Biochemist: The target is the DUF281 domain-containing protein from Caenorhabditis japonica.

Target sequence: MHSLIEFFILTCLLASTEQCLKTLPPEEIYITSTTIMFETTTVNLCNDCDIEEIIQDQGGNKVVPNDIRNELEDGCIKTYVQCYNEDLYGCLFVKLYAESGENTEQIGNFVTTSADGVLNCDKDGTYFSGNVKNIRTIYCIFNGCKHNR

Starting minibinder: SLLDALDALIDAAAADEGFTPMAVGSLRRTVKKLRKIEKRLIDAIEDGDPDEAEEELEDFLLVLGFFYIDYVTPPGIARERRRELRRKRRRRQ

The predicted pose of the binder on its target:
Amino acid sequence: MHSLIEFFILTCLLASTEQCLKTLPPEEIYITSTTIMFETTTVNLCNDCDIEEIIQDQGGNKVVPNDIRNELEDGCIKTYVQCYNEDLYGCLFVKLYAESGENTEQIGNFVTTSADGVLNCDKDGTYFSGNVKNIRTIYCIFNGCKHNR
Amino acid sequence: SLLDALDALIDAAAADEGFTPMAVGSLRRTVKKLRKIEKRLIDAIEDGDPDEAEEELEDFLLVLGFFYIDYVTPPGIARERRRELRRKRRRRQ
Repeated sequence: MHSLIEFFILTCLLASTEQCLKTLPPEEIYITSTTIMFETTTVNLCNDCDIEEIIQDQGGNKVVPNDIRNELEDGCIKTYVQCYNEDLYGCLFVKLYAESGENTEQIGNFVTTSADGVLNCDKDGTYFSGNVKNIRTIYCIFNGCKHNR
Repeated sequence: SLLDALDALIDAAAADEGFTPMAVGSLRRTVKKLRKIEKRLIDAIEDGDPDEAEEELEDFLLVLGFFYIDYVTPPGIARERRRELRRKRRRRQ
């Protein structure tokens, strides 16, 4: 029992060293665009996004994100969201979705116990994440979960 | 102890740019679950309840498996970020 657990942890360490070589810089493209925008007379609403407008309870199996942190990056709102449930050991998936118009797309990242995402505030005052623009709603889906006792 | 070793692994992950703060937070919550299960396992052994002890050990091993998967598998953040960077590099041609 103990030696198997220690063996798994040693294997985990060896695999993890390869991940360190793949660190990437932050979203450089967004930073460049934000810098340019401070020099115009056009109204920039990138400080005007409100996370409460897009996390309204949708009912059913759609879970409202339960960890939200706002930051300002070059005067623009950047919002971090996460879903987790302490009553669950883990799941087949926990995924964060964004609705934009008629489309719904998975955004951000997940592990077996949580999903997280980064939302940027666009100059028109709407949230986006990666290629998903004009986000109207976000929510999480927990599927295939093992409940703790 | 084993769980102290897992916390040390998480401290190392927190210094690694390949792990996001939210992924590190998820690993820390998982170790907290392992500590609660360990306490129930010890209590079951002290109470002389082998059926309960076996259940707690099975839960401990399950949750340890979730820790292992989350630690060795790159978070979905890194995968999505790599796809975005590849698409942008192709457009710069």

Structural biologist: All structures and binding effects here are inferred by computation rather than measured.

Biochemist: The first variant is P74->Y, in the binder's third helix, where the proline rests against target Q19. What happens?

Structural biologist: It is predicted to stabilize the complex greatly and becomes the incumbent. The binder repositions, with Y74 hydrogen-bonding to the backbone of target L92 and lying against F110, V111 and T112. Tyrosine's broad ring and hydroxyl probably engage a surface that proline cannot.

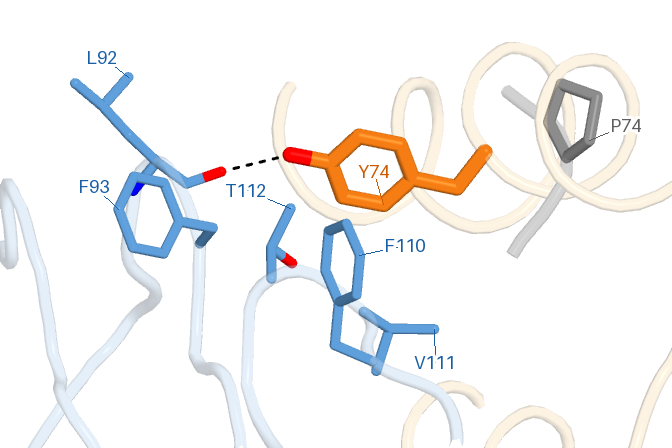
P74->Y near target L92 and F110 to T112, with the old binder overlaid on the new pose, the old side chain gray, the new one orange and target residues blue. Throughout, dashed lines are the polar contacts of just the one model drawn; the text goes by what most predictions agree on, which may be fewer bonds.

Biochemist: In that pose, binder Y68 in the same helix has no lasting target contact. What about Y68->E?

Structural biologist: It scores level with the incumbent and is not kept. Glutamate makes no steady contact either, which may explain why so different a side chain matters so little.

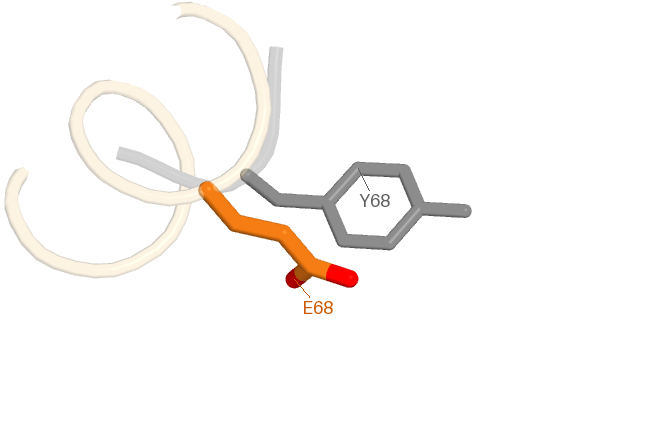
Y68->E, with no target residue close enough to draw.

Biochemist: Farther along, binder R81 hydrogen-bonds to target Q106. How does R81->N fare?

Structural biologist: The mutation is computed to be favorable and is carried forward. N81 only grazes target G108 and N109, but the pose moves: binder Y74 gains packing and a hydrogen bond with target N109, and binder K88 meets target N131. The shorter side chain may let the helix settle better.

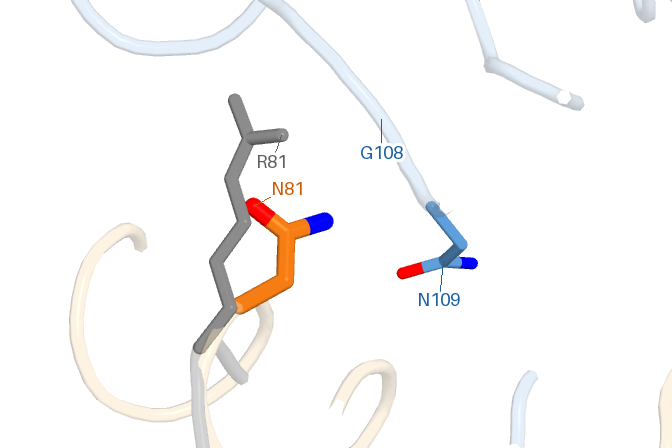
R81->N near target G108 and N109, with the old binder overlaid on the new pose.

Biochemist: Next is R29->F/F66->I/I77->F/R82->N. R29, in helix two, lies against target Y84. In helix three, F66 covers target Y89, G90 and T112, I77 meets N109 and F110, and R82 has no regular partner.

Structural biologist: This scores far below the incumbent and is dropped. No reliable pose emerges. Losing the ring at 66 or crowding position 77 could hurt, but the mutations cannot be judged separately.

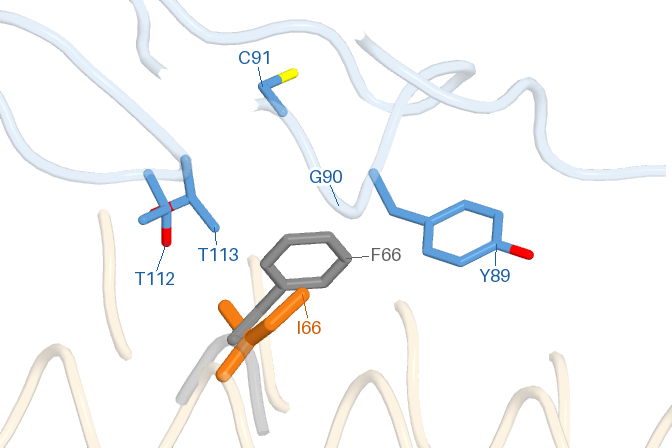
F66->I beside target Y89, G90, C91, T112 and T113.

Biochemist: And K33->E/A78->T? In helix two, K33 lies along target E86 and hydrogen-bonds to the L88 backbone, while A78 in helix three just brushes target N109.

Structural biologist: The pair is predicted to destabilize the complex severely, leaving no dependable pose, and is rejected. Glutamate cannot donate lysine's hydrogen bond and would put negative charge near target E86, though T78 may also contribute.

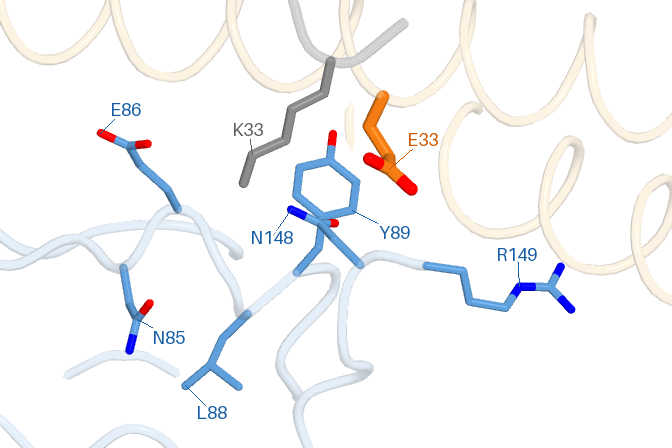
K33->E near target N85, E86, L88 and Y89.

Biochemist: What about L61->N/L62->S in helix three? L62 leans on target K146, and L61 has no consistent contact.

Structural biologist: That is computed to be unfavorable, so both leucines stay. S62 still reaches target K146 and N61 finds no partner, but the pose changes. Binder M22 gains target N109 to V111, while binder R29, K33 and D59 lose contacts with target Y84, E86 and Y89, respectively. The leucines may help hold the helices in place.

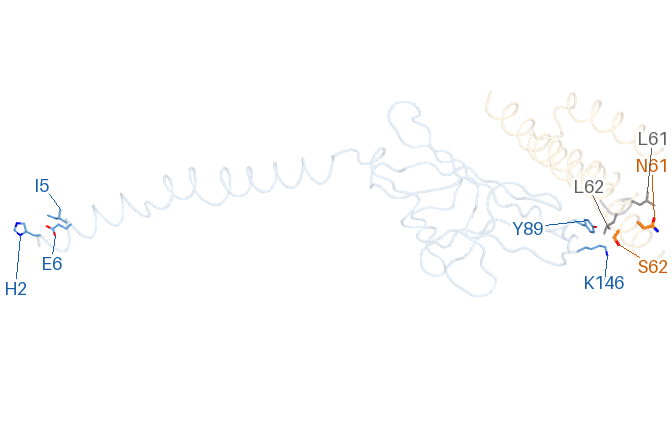
L61->N/L62->S with target H2, I5, E6, Y89 and K146.

Biochemist: Binder G76, also in helix three, makes no stable target contact. What does G76->Y do?

Structural biologist: The prediction is essentially unchanged, and glycine stays. The pose adjusts and binder F66 picks up target C91, but the new ring finds no steady partner, so its bulk seems to add little.

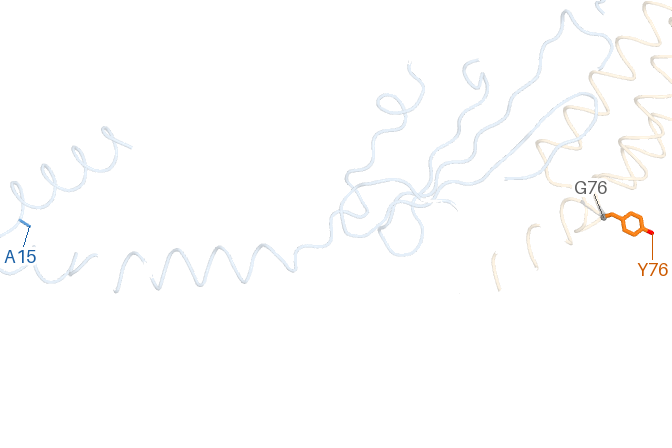
G76->Y near target A15.

Biochemist: Back to binder L61, still without a regular target partner. What about L61->M alone?

Structural biologist: It scores about even with the incumbent and is set aside. The pose shifts, yet M61 also stays clear of lasting contact. Another hydrophobic side chain appears to be tolerated here.

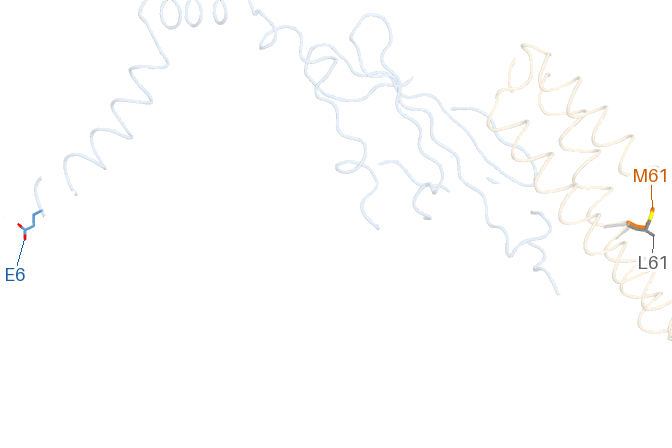
L61->M near target E6.

Biochemist: Now E17->H/M22->T/K33->F/D70->M. E17 is a loop residue without steady contact. M22, in helix two, sits on target Q82 and D116, and K33 holds target E86 and L88. D70, in helix three, rests on target V111 and T112 and hydrogen-bonds to T112 and T113.

Structural biologist: The set is computed to be strongly unfavorable and is discarded, with no trustworthy pose. It removes hydrogen-bonding groups at 33 and 70 and shortens residue 22, any of which might be responsible.

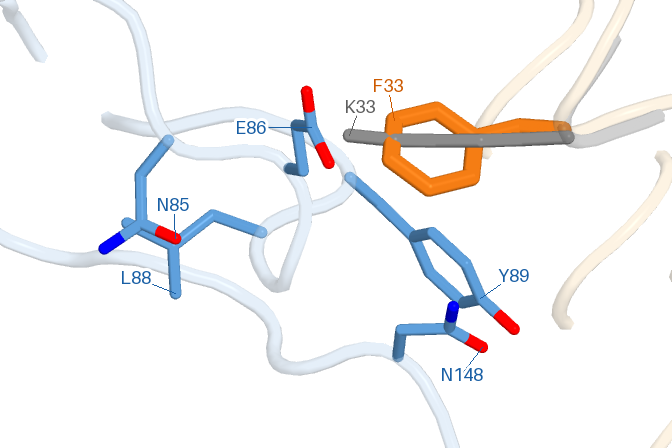
K33->F near target N85, E86, L88 and Y89.

Biochemist: Binder I69, in helix three, packs against target T112. How does I69->T compare?

Structural biologist: It scores above the incumbent and replaces it. T69 keeps the T112 contact, and a change of pose brings binder Y74 against target D116. A smaller, more polar side chain may suit this threonine-rich loop, although no new hydrogen bond appears.

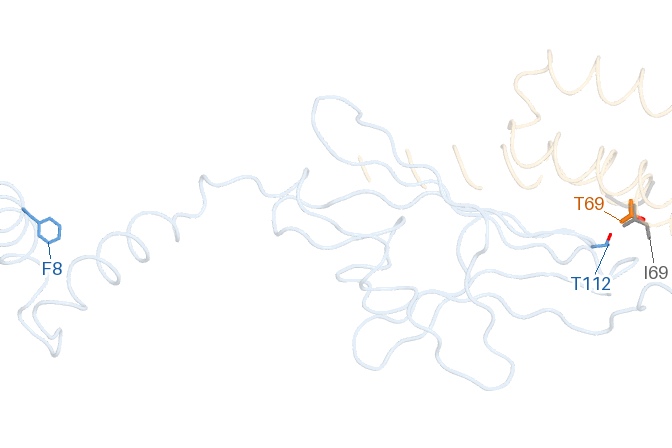
I69->T with target F8 and T112.

Biochemist: Then F66->T/D70->N. F66 spans target Y89, G90 and T112. D70 packs on target V111 and T112 and hydrogen-bonds to T112 and T113, backbones included.

Structural biologist: A large destabilization is predicted, and neither mutation is kept. T66 only skims the patch the ring covered. N70 retains much of the hydrogen bonding but loses the T113 backbone, and binder Y74 lets go of target N109. Binder K33 and L62 gain contact with target Y89, apparently too little to compensate. Either mutation could be costly.

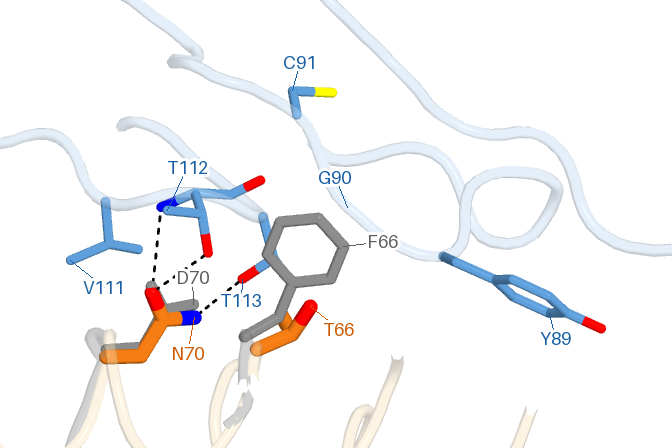
F66->T/D70->N with target Y89 to C91 and V111 to T113.

Biochemist: What of S26->N/R83->K? S26, in helix two, hydrogen-bonds to target T113 and S114, whereas R83 in helix three has no persistent contact.

Structural biologist: The pair is predicted to stabilize the complex and becomes the incumbent. N26 keeps those bonds and also packs against S114. Binder K33 gains a bond to the target N85 backbone, and binder F66 reaches target T113. With K83 still unpartnered, asparagine's extra reach is the likelier cause, though it is not isolated.

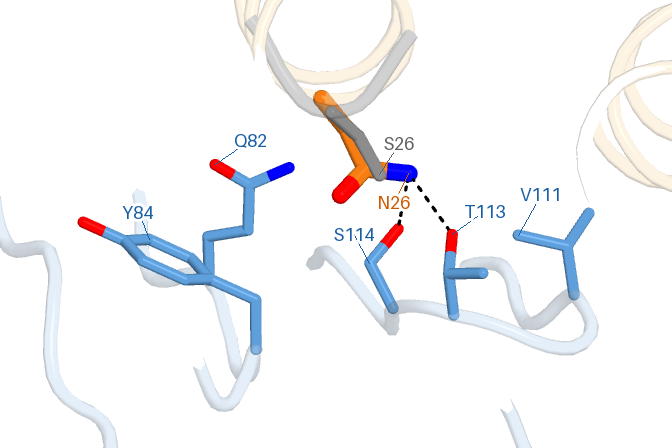
S26->N near target Q82, Y84, T113 and S114.

Biochemist: Next comes A23->K/N26->H/K33->S/K88->D. In helix two, A23 grazes target Q82 and D116, N26 bonds to T113 and S114, and K33 lies on E86 while bonding to the N85 and L88 backbones. Binder K88, late in helix three, touches target G130 and N131.

Structural biologist: It scores well below the incumbent, by a large margin, and is abandoned. No credible pose is found. Serine probably lacks lysine's reach, and the larger residues at 23 and 26 may crowd the interface, but the blame cannot be divided.

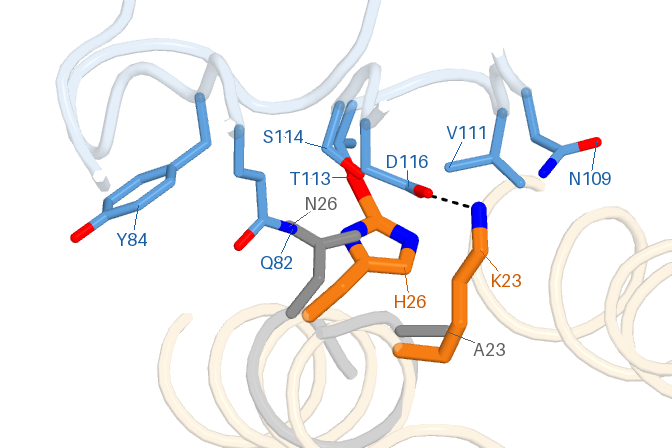
A23->K/N26->H near target Q82, T113, S114 and D116.

Biochemist: N26->S/N81->R restores two starting residues. N26 engages target T113 and S114, and N81 now packs against target G108 and hydrogen-bonds to N109. The result?

Structural biologist: The reversal is computed to be highly unfavorable, so both asparagines remain. S26 keeps the hydrogen bonds without the packing, and R81 has no steady contact. Binder K33 loses the target N85 backbone, and binder F66 loses target C91 and T113. This fits the earlier gains, suggesting that compact amides suit these loops.

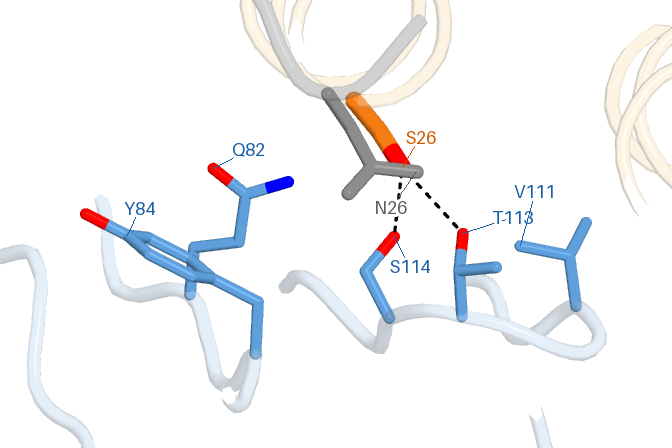
N26->S near target Q82, Y84, T113 and S114.

Biochemist: What about D70->E alone? The aspartate sits on target V111 and T112, bonding to T112 and T113, including their backbones.

Structural biologist: Despite keeping the charge, it is predicted to destabilize the complex sharply and is not adopted. E70 touches V111 and bonds to T113 but loses T112 and the backbone bonds. Binder V111 contact also arises from T73, while binder N26, K33 and F66 each give up an interaction. The extra methylene probably pushes the carboxylate out of register.

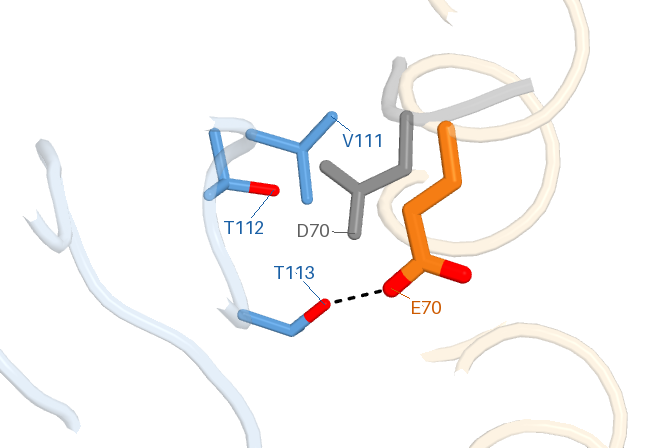
D70->E beside target V111, T112 and T113.

Biochemist: Now P21->E/E55->L/V72->Q/T73->V. P21 in helix two and V72 in helix three have no steady contacts. Also in helix three, E55 forms a salt bridge with target R149, and T73 brushes target V111.

Structural biologist: Together they score above the incumbent and are carried forward. V73 packs against target V111, E21 and L55 merely graze target R69 and R149, and Q72 remains free. Valine plausibly suits its hydrophobic neighbor, but no mutation can be singled out. The contacts explain the gain poorly: the salt bridge goes, binder M22, D70 and Y74 each lose a hydrogen bond, and binder K88 nears the like-charged target K78.

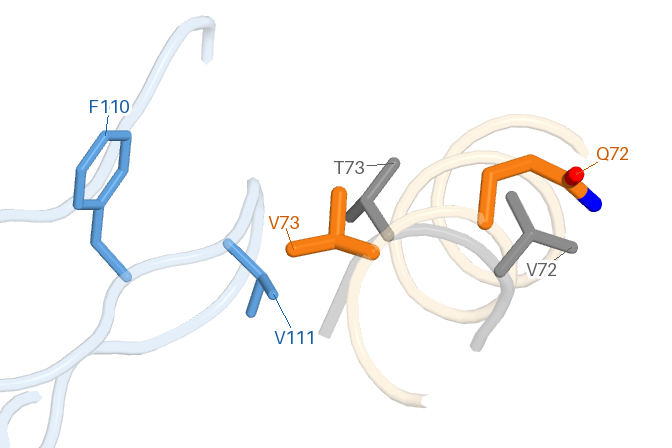
V72->Q/T73->V near target F110 and V111.

Biochemist: And D70->Y? Here D70 still packs on target V111 and T112, with hydrogen bonds to T113 and to T112, backbone included.

Structural biologist: Tyrosine is computed to be very unfavorable, and aspartate stays. No reliable pose results. As with glutamate, a larger side chain probably cannot reproduce aspartate's close fit to this loop.

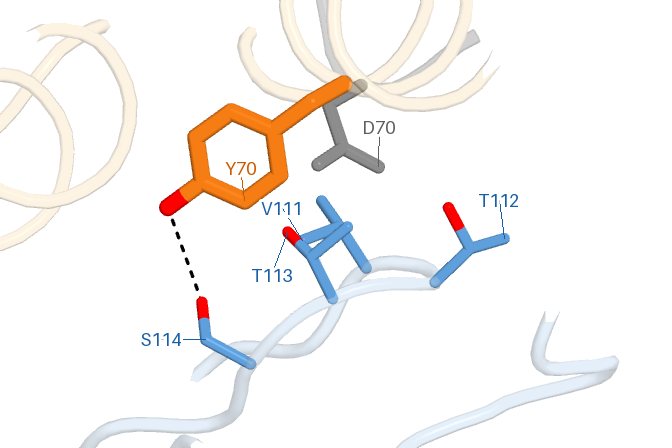
D70->Y near target V111 to S114.

Biochemist: Which design is best overall?

Structural biologist: The one carrying P21->E/S26->N/E55->L/I69->T/V72->Q/T73->V/P74->Y/R81->N/R83->K. It scores far above the start, and its interface is predicted with confidence.

Final sequence: SLLDALDALIDAAAADEGFTEMAVGNLRRTVKKLRKIEKRLIDAIEDGDPDEAELELEDFLLVLGFFYTDYQVYPGIARENRKELRRKRRRRQ

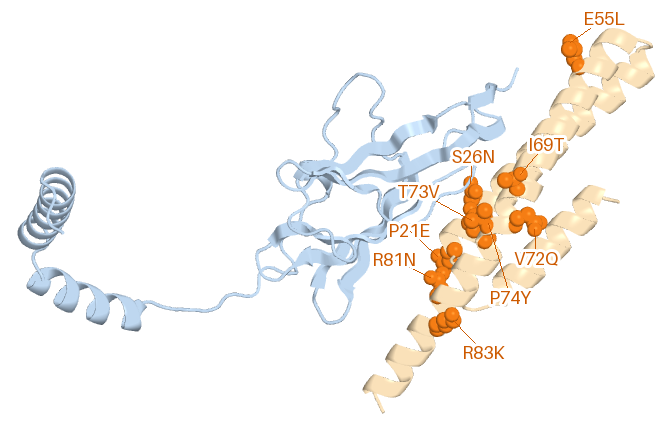
The final complex, with the target pale blue, the binder pale orange and side chains that differ from the start as orange spheres.

Biochemist: So what does this target want from a binder?

Structural biologist: The predictions favor two helices gripping the target's N109 to S114 loop and the region around its Y89. The clearest requirement is a short carboxylate at binder 70, bonding to target T112 and T113. Around it, they favor threonine at 69, tyrosine at 74 against target V111, and asparagine over arginine at 81.

Other preferences rest on combined mutations and are less certain: an aromatic ring at binder 66 over target Y89 to C91, asparagine at 26 for target T113 and S114, lysine at 33 for the target's N85 and L88 backbones, and hydrophobic residues at 22, 62 and 73. Binder E52, E56 and D59 pair with target R149 in the model, though no variant tests them.

Avoid enlarging residue 70, and be wary of replacing K33 or F66, or making 61 and 62 polar together. Positions without steady contact, such as 68 and 76, offer no predicted gain from the mutations tried.